# Fitting a nanobody to a helical face of a polyprenyl synthetase

A glutamate on one helix of a Pseudomonadaceae polyprenyl synthetase is the focus of this site, hydrogen-bonding to the backbone of the starting nanobody's CDR2 loop. Nothing here rests on binding measurements: every structure and outcome is a prediction.

Target sequence: MQVYARAIGLAFQVQDDILDVESDTATLGKRQGADIARDKPTYPALLGLEAAKHYALELRDQALQALSPFDAAAEPLRQLARYIVERRH

Starting nanobody: QVQLQQSGGGLVQAGGSLRLSCAASGRGASTRPMGWFRQAPGKEREFVGGIFGYSGYATYADSVRGRFTISRDDAKATVYLQMNSLKPEDTAVYYCATSELFGFLLNPEDYDIWGQGTQVTVSS

Modelled complex:
Amino acid sequence: MQVYARAIGLAFQVQDDILDVESDTATLGKRQGADIARDKPTYPALLGLEAAKHYALELRDQALQALSPFDAAAEPLRQLARYIVERRH
Amino acid sequence: QVQLQQSGGGLVQAGGSLRLSCAASGRGASTRPMGWFRQAPGKEREFVGGIFGYSGYATYADSVRGRFTISRDDAKATVYLQMNSLKPEDTAVYYCATSELFGFLLNPEDYDIWGQGTQVTVSS
């Protein structure tokens, strides 16, 4: 469960960063100053956008693997892992 | 428990090429992410490149992009670092690394299983 929770938390953060970059091309100036000046670098800025997308998928697969010892009762957790990287908002 | 055995390395002239190998053994060896780091004398370990365990996607530090290539042979559970167009500043001990729990490919603190290190020396 610790591996699952860590992978999910990272996947959620990575996917949020990806969605922000993809949705903000038309509104770039509105958000960039806050992220650059105050927050730690986003994963797309550290890795590049394509690498960040692959990282989110890798974290999903690690979360699913952490659940491999469990039966159908863990299916809601499996669906959460898939949802995090598939969501658009 | 995964163990990493490195091979390759040595002395090469500037402009030359080397291939380093990192063979993993143990449970889950073929699906692990693998990072490559290097450490020059008196410097901290720096990220060179890495490869994701499930997707096989590879990423590289800017200083080596276009010159180094990471690949995998899943049947041998072995990751390779092909180093082309070598420069004297590439001289370092090179390490492969992975983690029991997944971490970021960029930070050495995210890795808890390390190979023994392989010296690469590039003469001018």
């Amino acid at each position: 469960m610790q591996v699952y929770a860590r992978a999910i938390g990272l996947a959620f953060q990575v996917q949020d960063d990806i969605l922000d970059v993809e949705s903000d091309t038309a509104t770039l100036g509105k958000r960039q100053g806050a992220d650059i000046a105050r927050d730690k670098p986003t994963y797309p800025a550290l890795l590049g956008l394509e690498a960040a997308k692959h990282y989110a998928l890798e974290l999903r697969d690690q979360a699913l693997q952490a659940l491999s010892p469990f039966d159908a009762a863990a299916e809601p957790l499996r669906q959460l892992a898939r949802y995090i990287v598939e969501r658009r908002h | 428990q995964v163990q990493l055995q490195q091979s390759g390395g040595g002395l090469v002239q500037a402009g030359g090429s080397l291939r380093l190998s990192c063979a993993a053994s143990g449970r889950g060896a073929s699906t692990r992410p693998m990072g490559w780091f290097r450490q020059a004398p008196g410097k901290e370990r720096e990220f060179v490149g890495g490869i994701f365990g499930y997707s096989g996607y590879a990423t590289y530090a800017d200083s080596v992009r276009g010159r180094f290539t990471i690949s995998r042979d899943d049947a041998k559970a072995t990751v390779y670092l092909q180093m082309n167009s070598l420069k004297p500043e590439d001289t370092a001990v090179y390490y492969c690394a992975t983690s029991e729990l997944f971490g970021f490919l960029l930070n050495p603190e995210d890795y808890d299983i390390w190979g023994q290190g392989t010296q690469v020396t590039v003469s001018s």

Numbering runs sequentially along each chain, without an antibody scheme. The glutamate is target E58, held by binder G53, Y54 and S55. Nearby, CDR3 covers target Y43, L47, Y55, L59 and Q62. Each trial modifies the binder and is compared with the reference, the best design so far.

## CDR2 and its neighbours around target E58

Q: What follows from Y to V at position 54 and S to A at position 55, both in CDR2?

A: The pair is predicted to weaken binding, and no reliable pose emerges. Both original residues bond to target E58 through their backbones, and binder Y54 also lies against E58, D61, Q62 and Q65. Smaller side chains may support this turn less well.

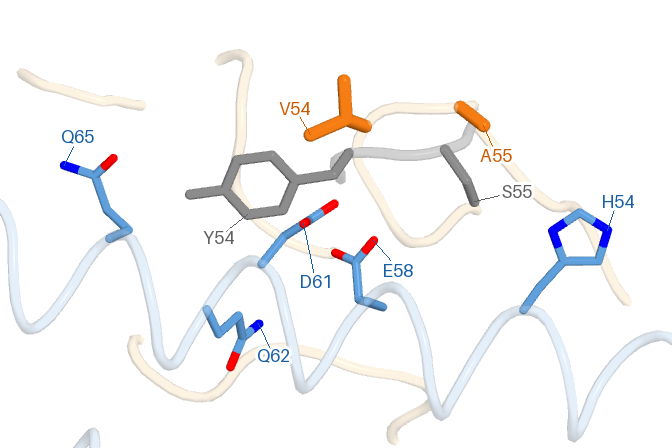
Y to V at position 54 and S to A at position 55, overlaid on the earlier pose near target E58 and Q62, with old side chains gray, new ones orange and target residues blue. Each close-up shows one of several predicted models, with close polar atoms joined by dashes; only those that persist from model to model count as bonds in the text.

Q: How do P to K at position 33, in CDR1, and F to Y at position 52, in CDR2, fare?

A: The modelled interface deteriorates, leaving the pose uncertain. Binder P33 only grazes target E58 and Q62, while F52 rests on H54, Y55 and E58. Removing proline could loosen CDR1, or the added hydroxyl could fit poorly against the helix.

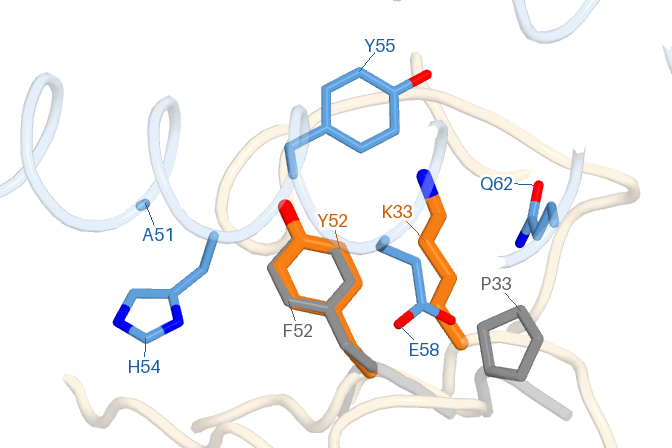
F to Y at position 52 and P to K at position 33, with target H54, Y55, E58 and Q62.

Q: What happens with Y to I at position 54 and F to L at position 102, in CDR3?

A: Predicted affinity increases, and this becomes the reference. Binder I54 keeps the backbone bond and the packing on target E58, D61 and Q62, giving up Q65. Binder L102 merely brushes target Y55, where phenylalanine covered Y55, L59 and Q62. Despite the reduced packing, binder S55 gains another hydrogen bond to E58, so the loop may sit better.

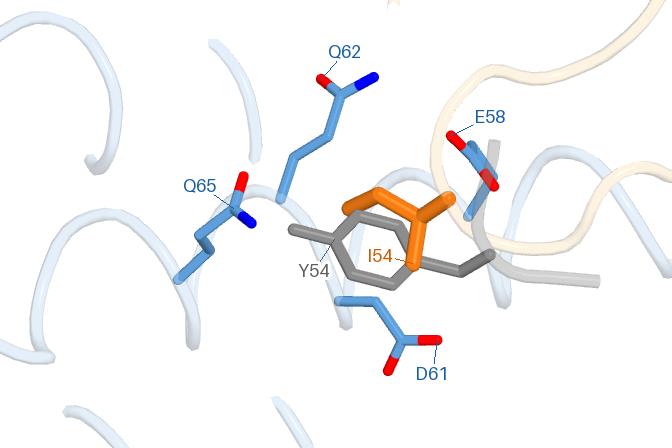
Y to I at position 54, beside target E58, D61, Q62 and Q65.

Q: What is the effect of F to M at position 52 and L to Q at position 101, in CDR3?

A: Predicted binding is essentially unchanged, so the reference stays. Methionine covers target H54, Y55 and E58 as phenylalanine did, suggesting that a ring is unnecessary. Glutamine likewise keeps leucine's contact with target R6, and binder L105 picks up Y55.

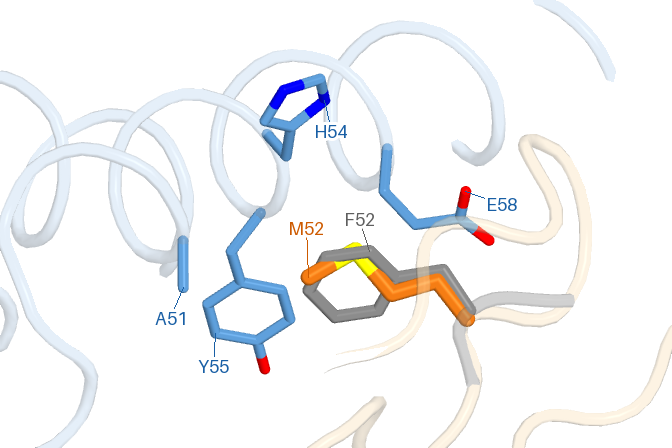
M in place of F at position 52, near target H54, Y55 and E58.

Q: And F to L at position 52 with L to P at position 106, in CDR3?

A: This is a predicted gain, and both replacements carry forward. Binder L52 retains the same target partners. P106 only skims target L46 and L47, whereas leucine pressed on L46. Elsewhere, binder E100 forms a salt bridge with target R6, and L101 reaches A7 and L10. Proline may favor a useful CDR3 shape, though neither replacement is tested alone.

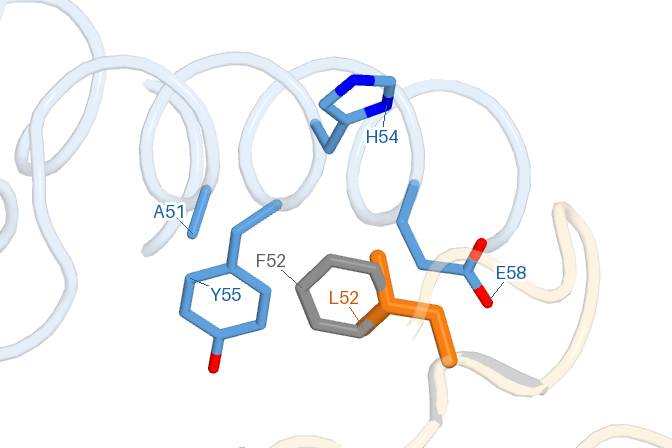
F to L at position 52, with target A51, H54, Y55 and E58.

## Both loops along the target helices

Q: What comes of Y to N at position 57, in CDR2, and L to K at position 102?

A: The predicted loss is large, with no dependable pose. In the reference, binder Y57 covers target A51 and H54, and L102 meets L10. Asparagine offers much less packing surface, and lysine brings a charge to a hydrophobic contact. Either could be costly.

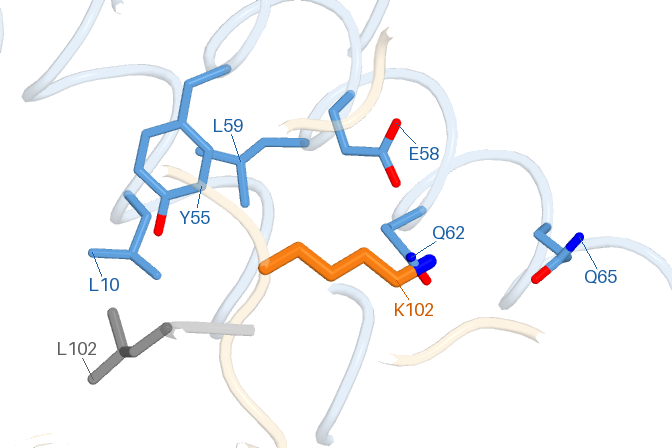
L to K at position 102, overlaid on the earlier pose near target L10, Y55 and L59.

Q: How does the binder respond to I to P at position 54 and E to P at position 100, in CDR3?

A: Predicted affinity decreases sharply, and the model cannot place the binder with confidence. Proline lacks the amide hydrogen that binder I54 probably donates to target E58. At position 100 it removes the charge that pairs with target R6. Both prolines may also distort their loops.

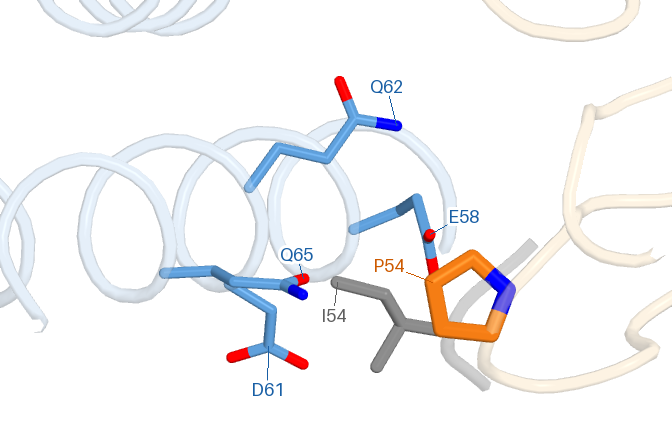
I to P at position 54, near target E58, D61 and Q62.

Q: What do F to I at position 104 and L to M at position 105 do in CDR3?

A: The modelled interface holds about level, and neither is kept. Binder I104 retains target L47 and Y55 but loses A51, while M105 adds Y55 to its contacts with Y43 and L47. Binder L102 leaves target L10. This patch appears to accept different hydrophobic shapes.

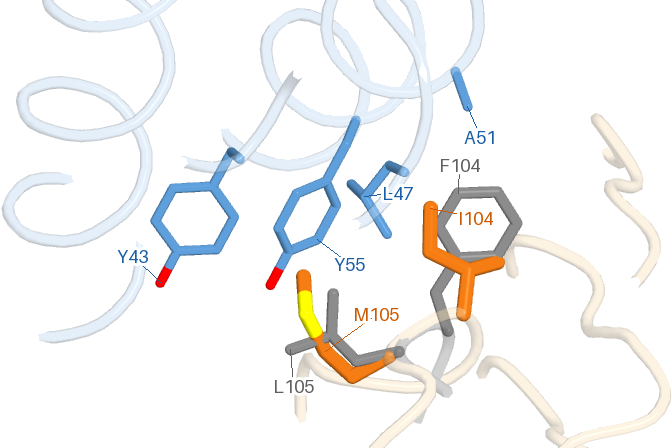
F to I at position 104 and L to M at position 105, with target Y43, L47, A51 and Y55.

Q: What results from L to G at position 52 and L to N at position 105?

A: Together they are predicted to weaken binding greatly. Binder G52 loses target H54 and Y55 and scarcely reaches E58. N105 loses target L47 and just grazes Y43. Binder I54 stops packing on E58, L101 loses a backbone bond to Y55, and L102 trades L10 for Y55. Stripping hydrophobic bulk from both loops plausibly unsettles the whole fit.

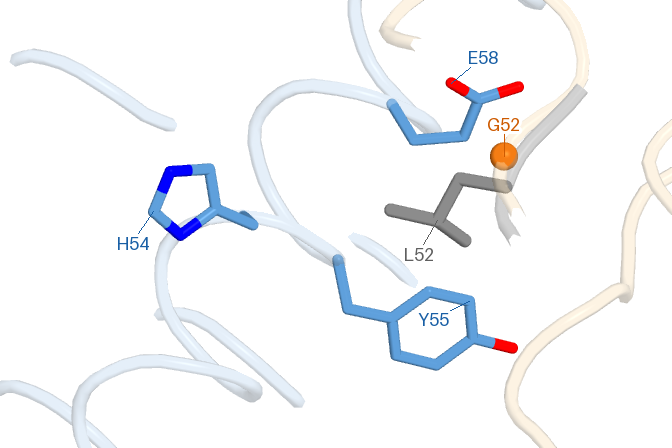
L to G at position 52, beside target H54, Y55 and E58.

Q: How do L to I at position 52 and E to D at position 100 compare with the reference?

A: The modelled interface deteriorates severely, and no trustworthy pose remains. Isoleucine branches nearer the backbone than leucine and may fit differently against target H54, Y55 and E58. Aspartate keeps the charge but may be too short to reach target R6.

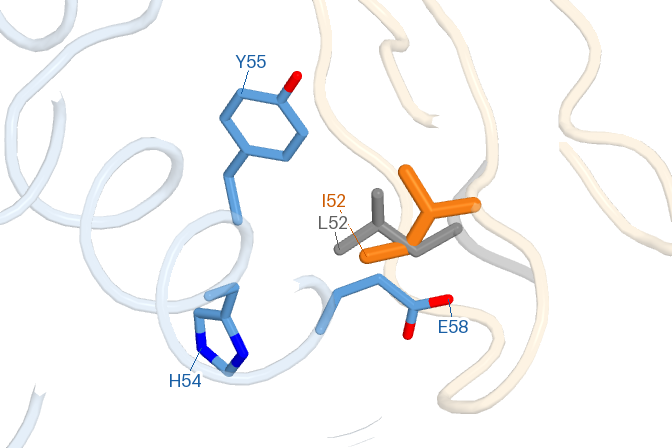
L to I at position 52, with target H54, Y55 and E58.

Q: What if L to I at position 52 comes with Y to S at position 57?

A: A large predicted loss follows, again without a reliable pose. Serine cannot match tyrosine's coverage of target A51 and H54. Binder I52 is shared with the previous trial, which makes it suspect, but each time its companion could explain the result.

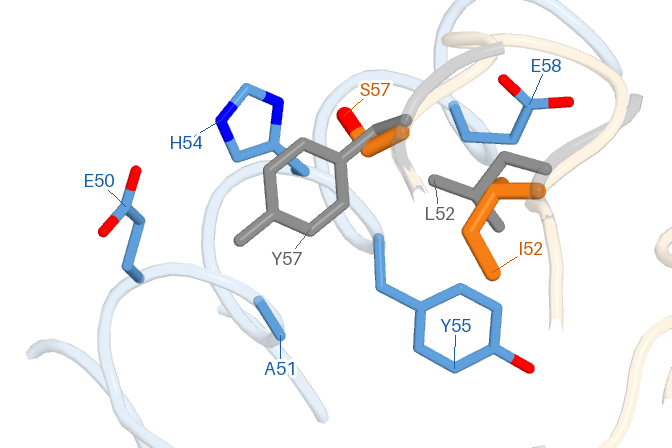
L to I at position 52 and Y to S at position 57, overlaid on the earlier pose near target A51, H54 and Y55.

## CDR3 between target R6 and Y43

Q: What happens with G to R at position 103 and L to V at position 105?

A: The pair is predicted to strengthen binding and gives a new reference. Glycine had no stable target contact, and binder R103 only brushes L10 and Y55. V105 keeps target Y43 and exchanges L47 for L46. Binder L102 gains packing on target A7 and Q62 and a backbone bond to Y55, while L101 leaves A7 and L10 and the E100 salt bridge disappears. The benefit may therefore come from repositioning the loop.

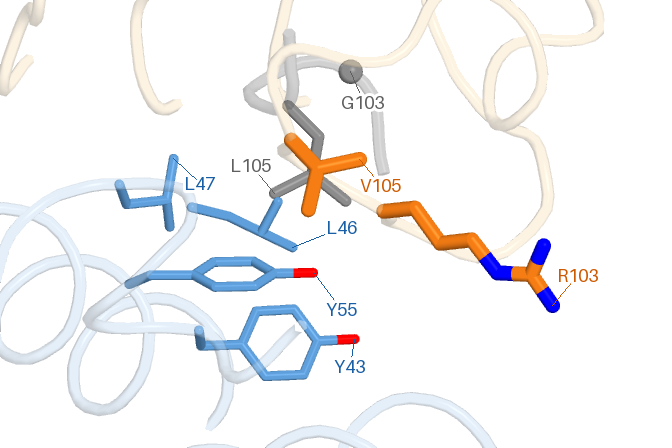
G to R at position 103 and L to V at position 105, with target Y43, L46, L47 and Y55.

Q: What is the outcome of L to A at position 101 and F to S at position 104?

A: Predicted affinity decreases steeply. Binder A101 hardly reaches target R6. S104 keeps its packing and backbone bond with target Y55 but loses L47, which P106 picks up. Binder L102 leaves target A7, and T31 in CDR1 loses its hydrogen bonds to Q62 and Q65. The small side chains probably leave CDR3 too little support.

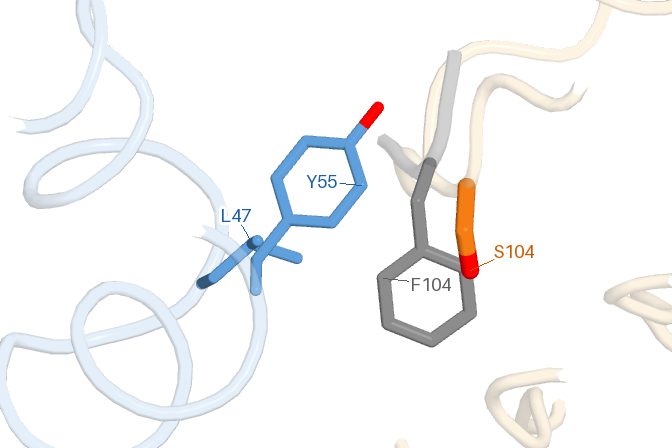
F to S at position 104, beside target L47 and Y55.

## Position 54 and the edges of the interface

Q: What do I to L at position 54 and L to D at position 101 bring?

A: There is no clear predicted gain or loss, so the reference stands. Binder L54 reproduces isoleucine's contacts with target E58, D61 and Q62. D101 still lies against target R6 and adds a salt bridge, while binder T31 loses its bond to Q65. These changes may offset each other.

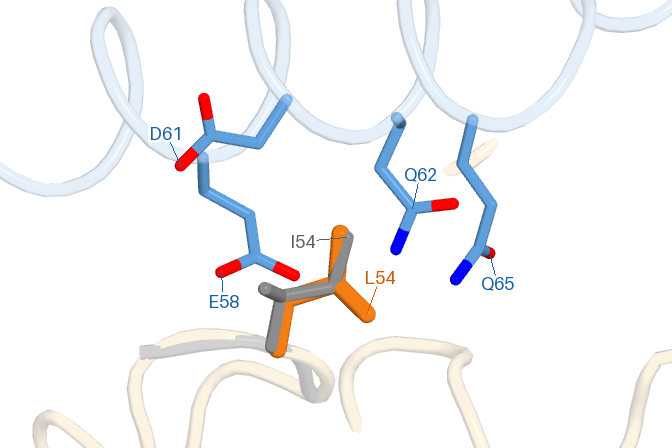
I to L at position 54, with target E58, D61, Q62 and Q65.

Q: How does I to L at position 54 fare with N to S at position 107, in CDR3?

A: Predicted affinity stays about the same, and the pair is not adopted. Neither residue at position 107 makes lasting target contact. Binder L54 preserves isoleucine's contacts, and T31 again loses its bond to target Q65.

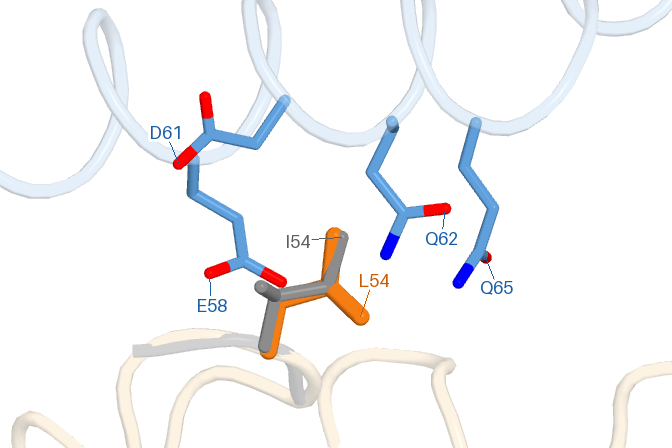
L in place of I at position 54, near target E58 and Q65.

Q: And I to L at position 54 with T to I at position 59, in CDR2?

A: The modelled interface is comparable, leaving the reference in place. Threonine skims target A51, and binder I59 adds only a glancing contact with L47. L54 behaves as before, and the T31 bond to Q65 is absent once more, suggesting that leucine costs this bond at little overall penalty.

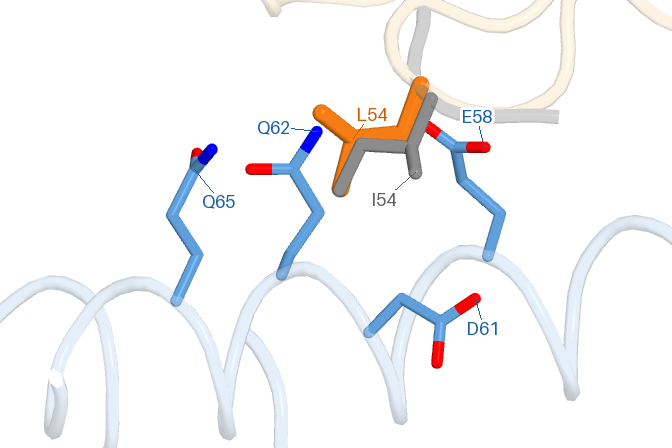
I to L at position 54, alongside target E58, D61 and Q62.

## The whole interface

The best design carries binder L52, I54, L102, R103, V105 and P106. It shows a large predicted gain over the start, with moderate confidence in its modelled interface.

Final nanobody: QVQLQQSGGGLVQAGGSLRLSCAASGRGASTRPMGWFRQAPGKEREFVGGILGISGYATYADSVRGRFTISRDDAKATVYLQMNSLKPEDTAVYYCATSELLRFVPNPEDYDIWGQGTQVTVSS

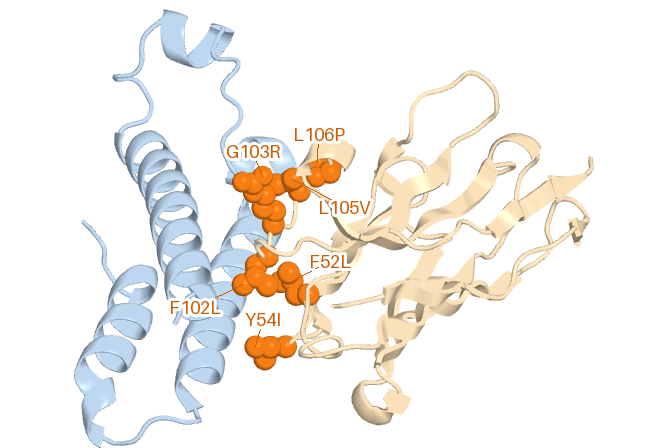
The final complex, with the target pale blue, the binder pale orange and side chains that differ from the start as orange spheres.

The predictions favor a CDR2 turn that bonds to target E58 through the backbone of positions 53 to 55, supported by serine at 55 and isoleucine or leucine at 54. They favor leucine at binder position 52 against target H54 and Y55, with phenylalanine and methionine also accommodated, and tyrosine at 57 over A51 and H54.

In CDR3, they favor hydrophobic side chains at 102, 104 and 105, spanning target A7, Y43, L46, L47 and Y55, with backbone bonds to Y55. Arginine at 103 and proline at 106 accompany predicted gains despite initially light contacts. Binder position 101 accepts leucine, glutamine or aspartate beside target R6, where a salt bridge appears optional.

Because every replacement comes paired, the cautions are inferences. The predictions disfavor glycine, isoleucine or tyrosine at binder position 52, proline at 54, lysine at 102, and small polar side chains at 57, 104 or 105.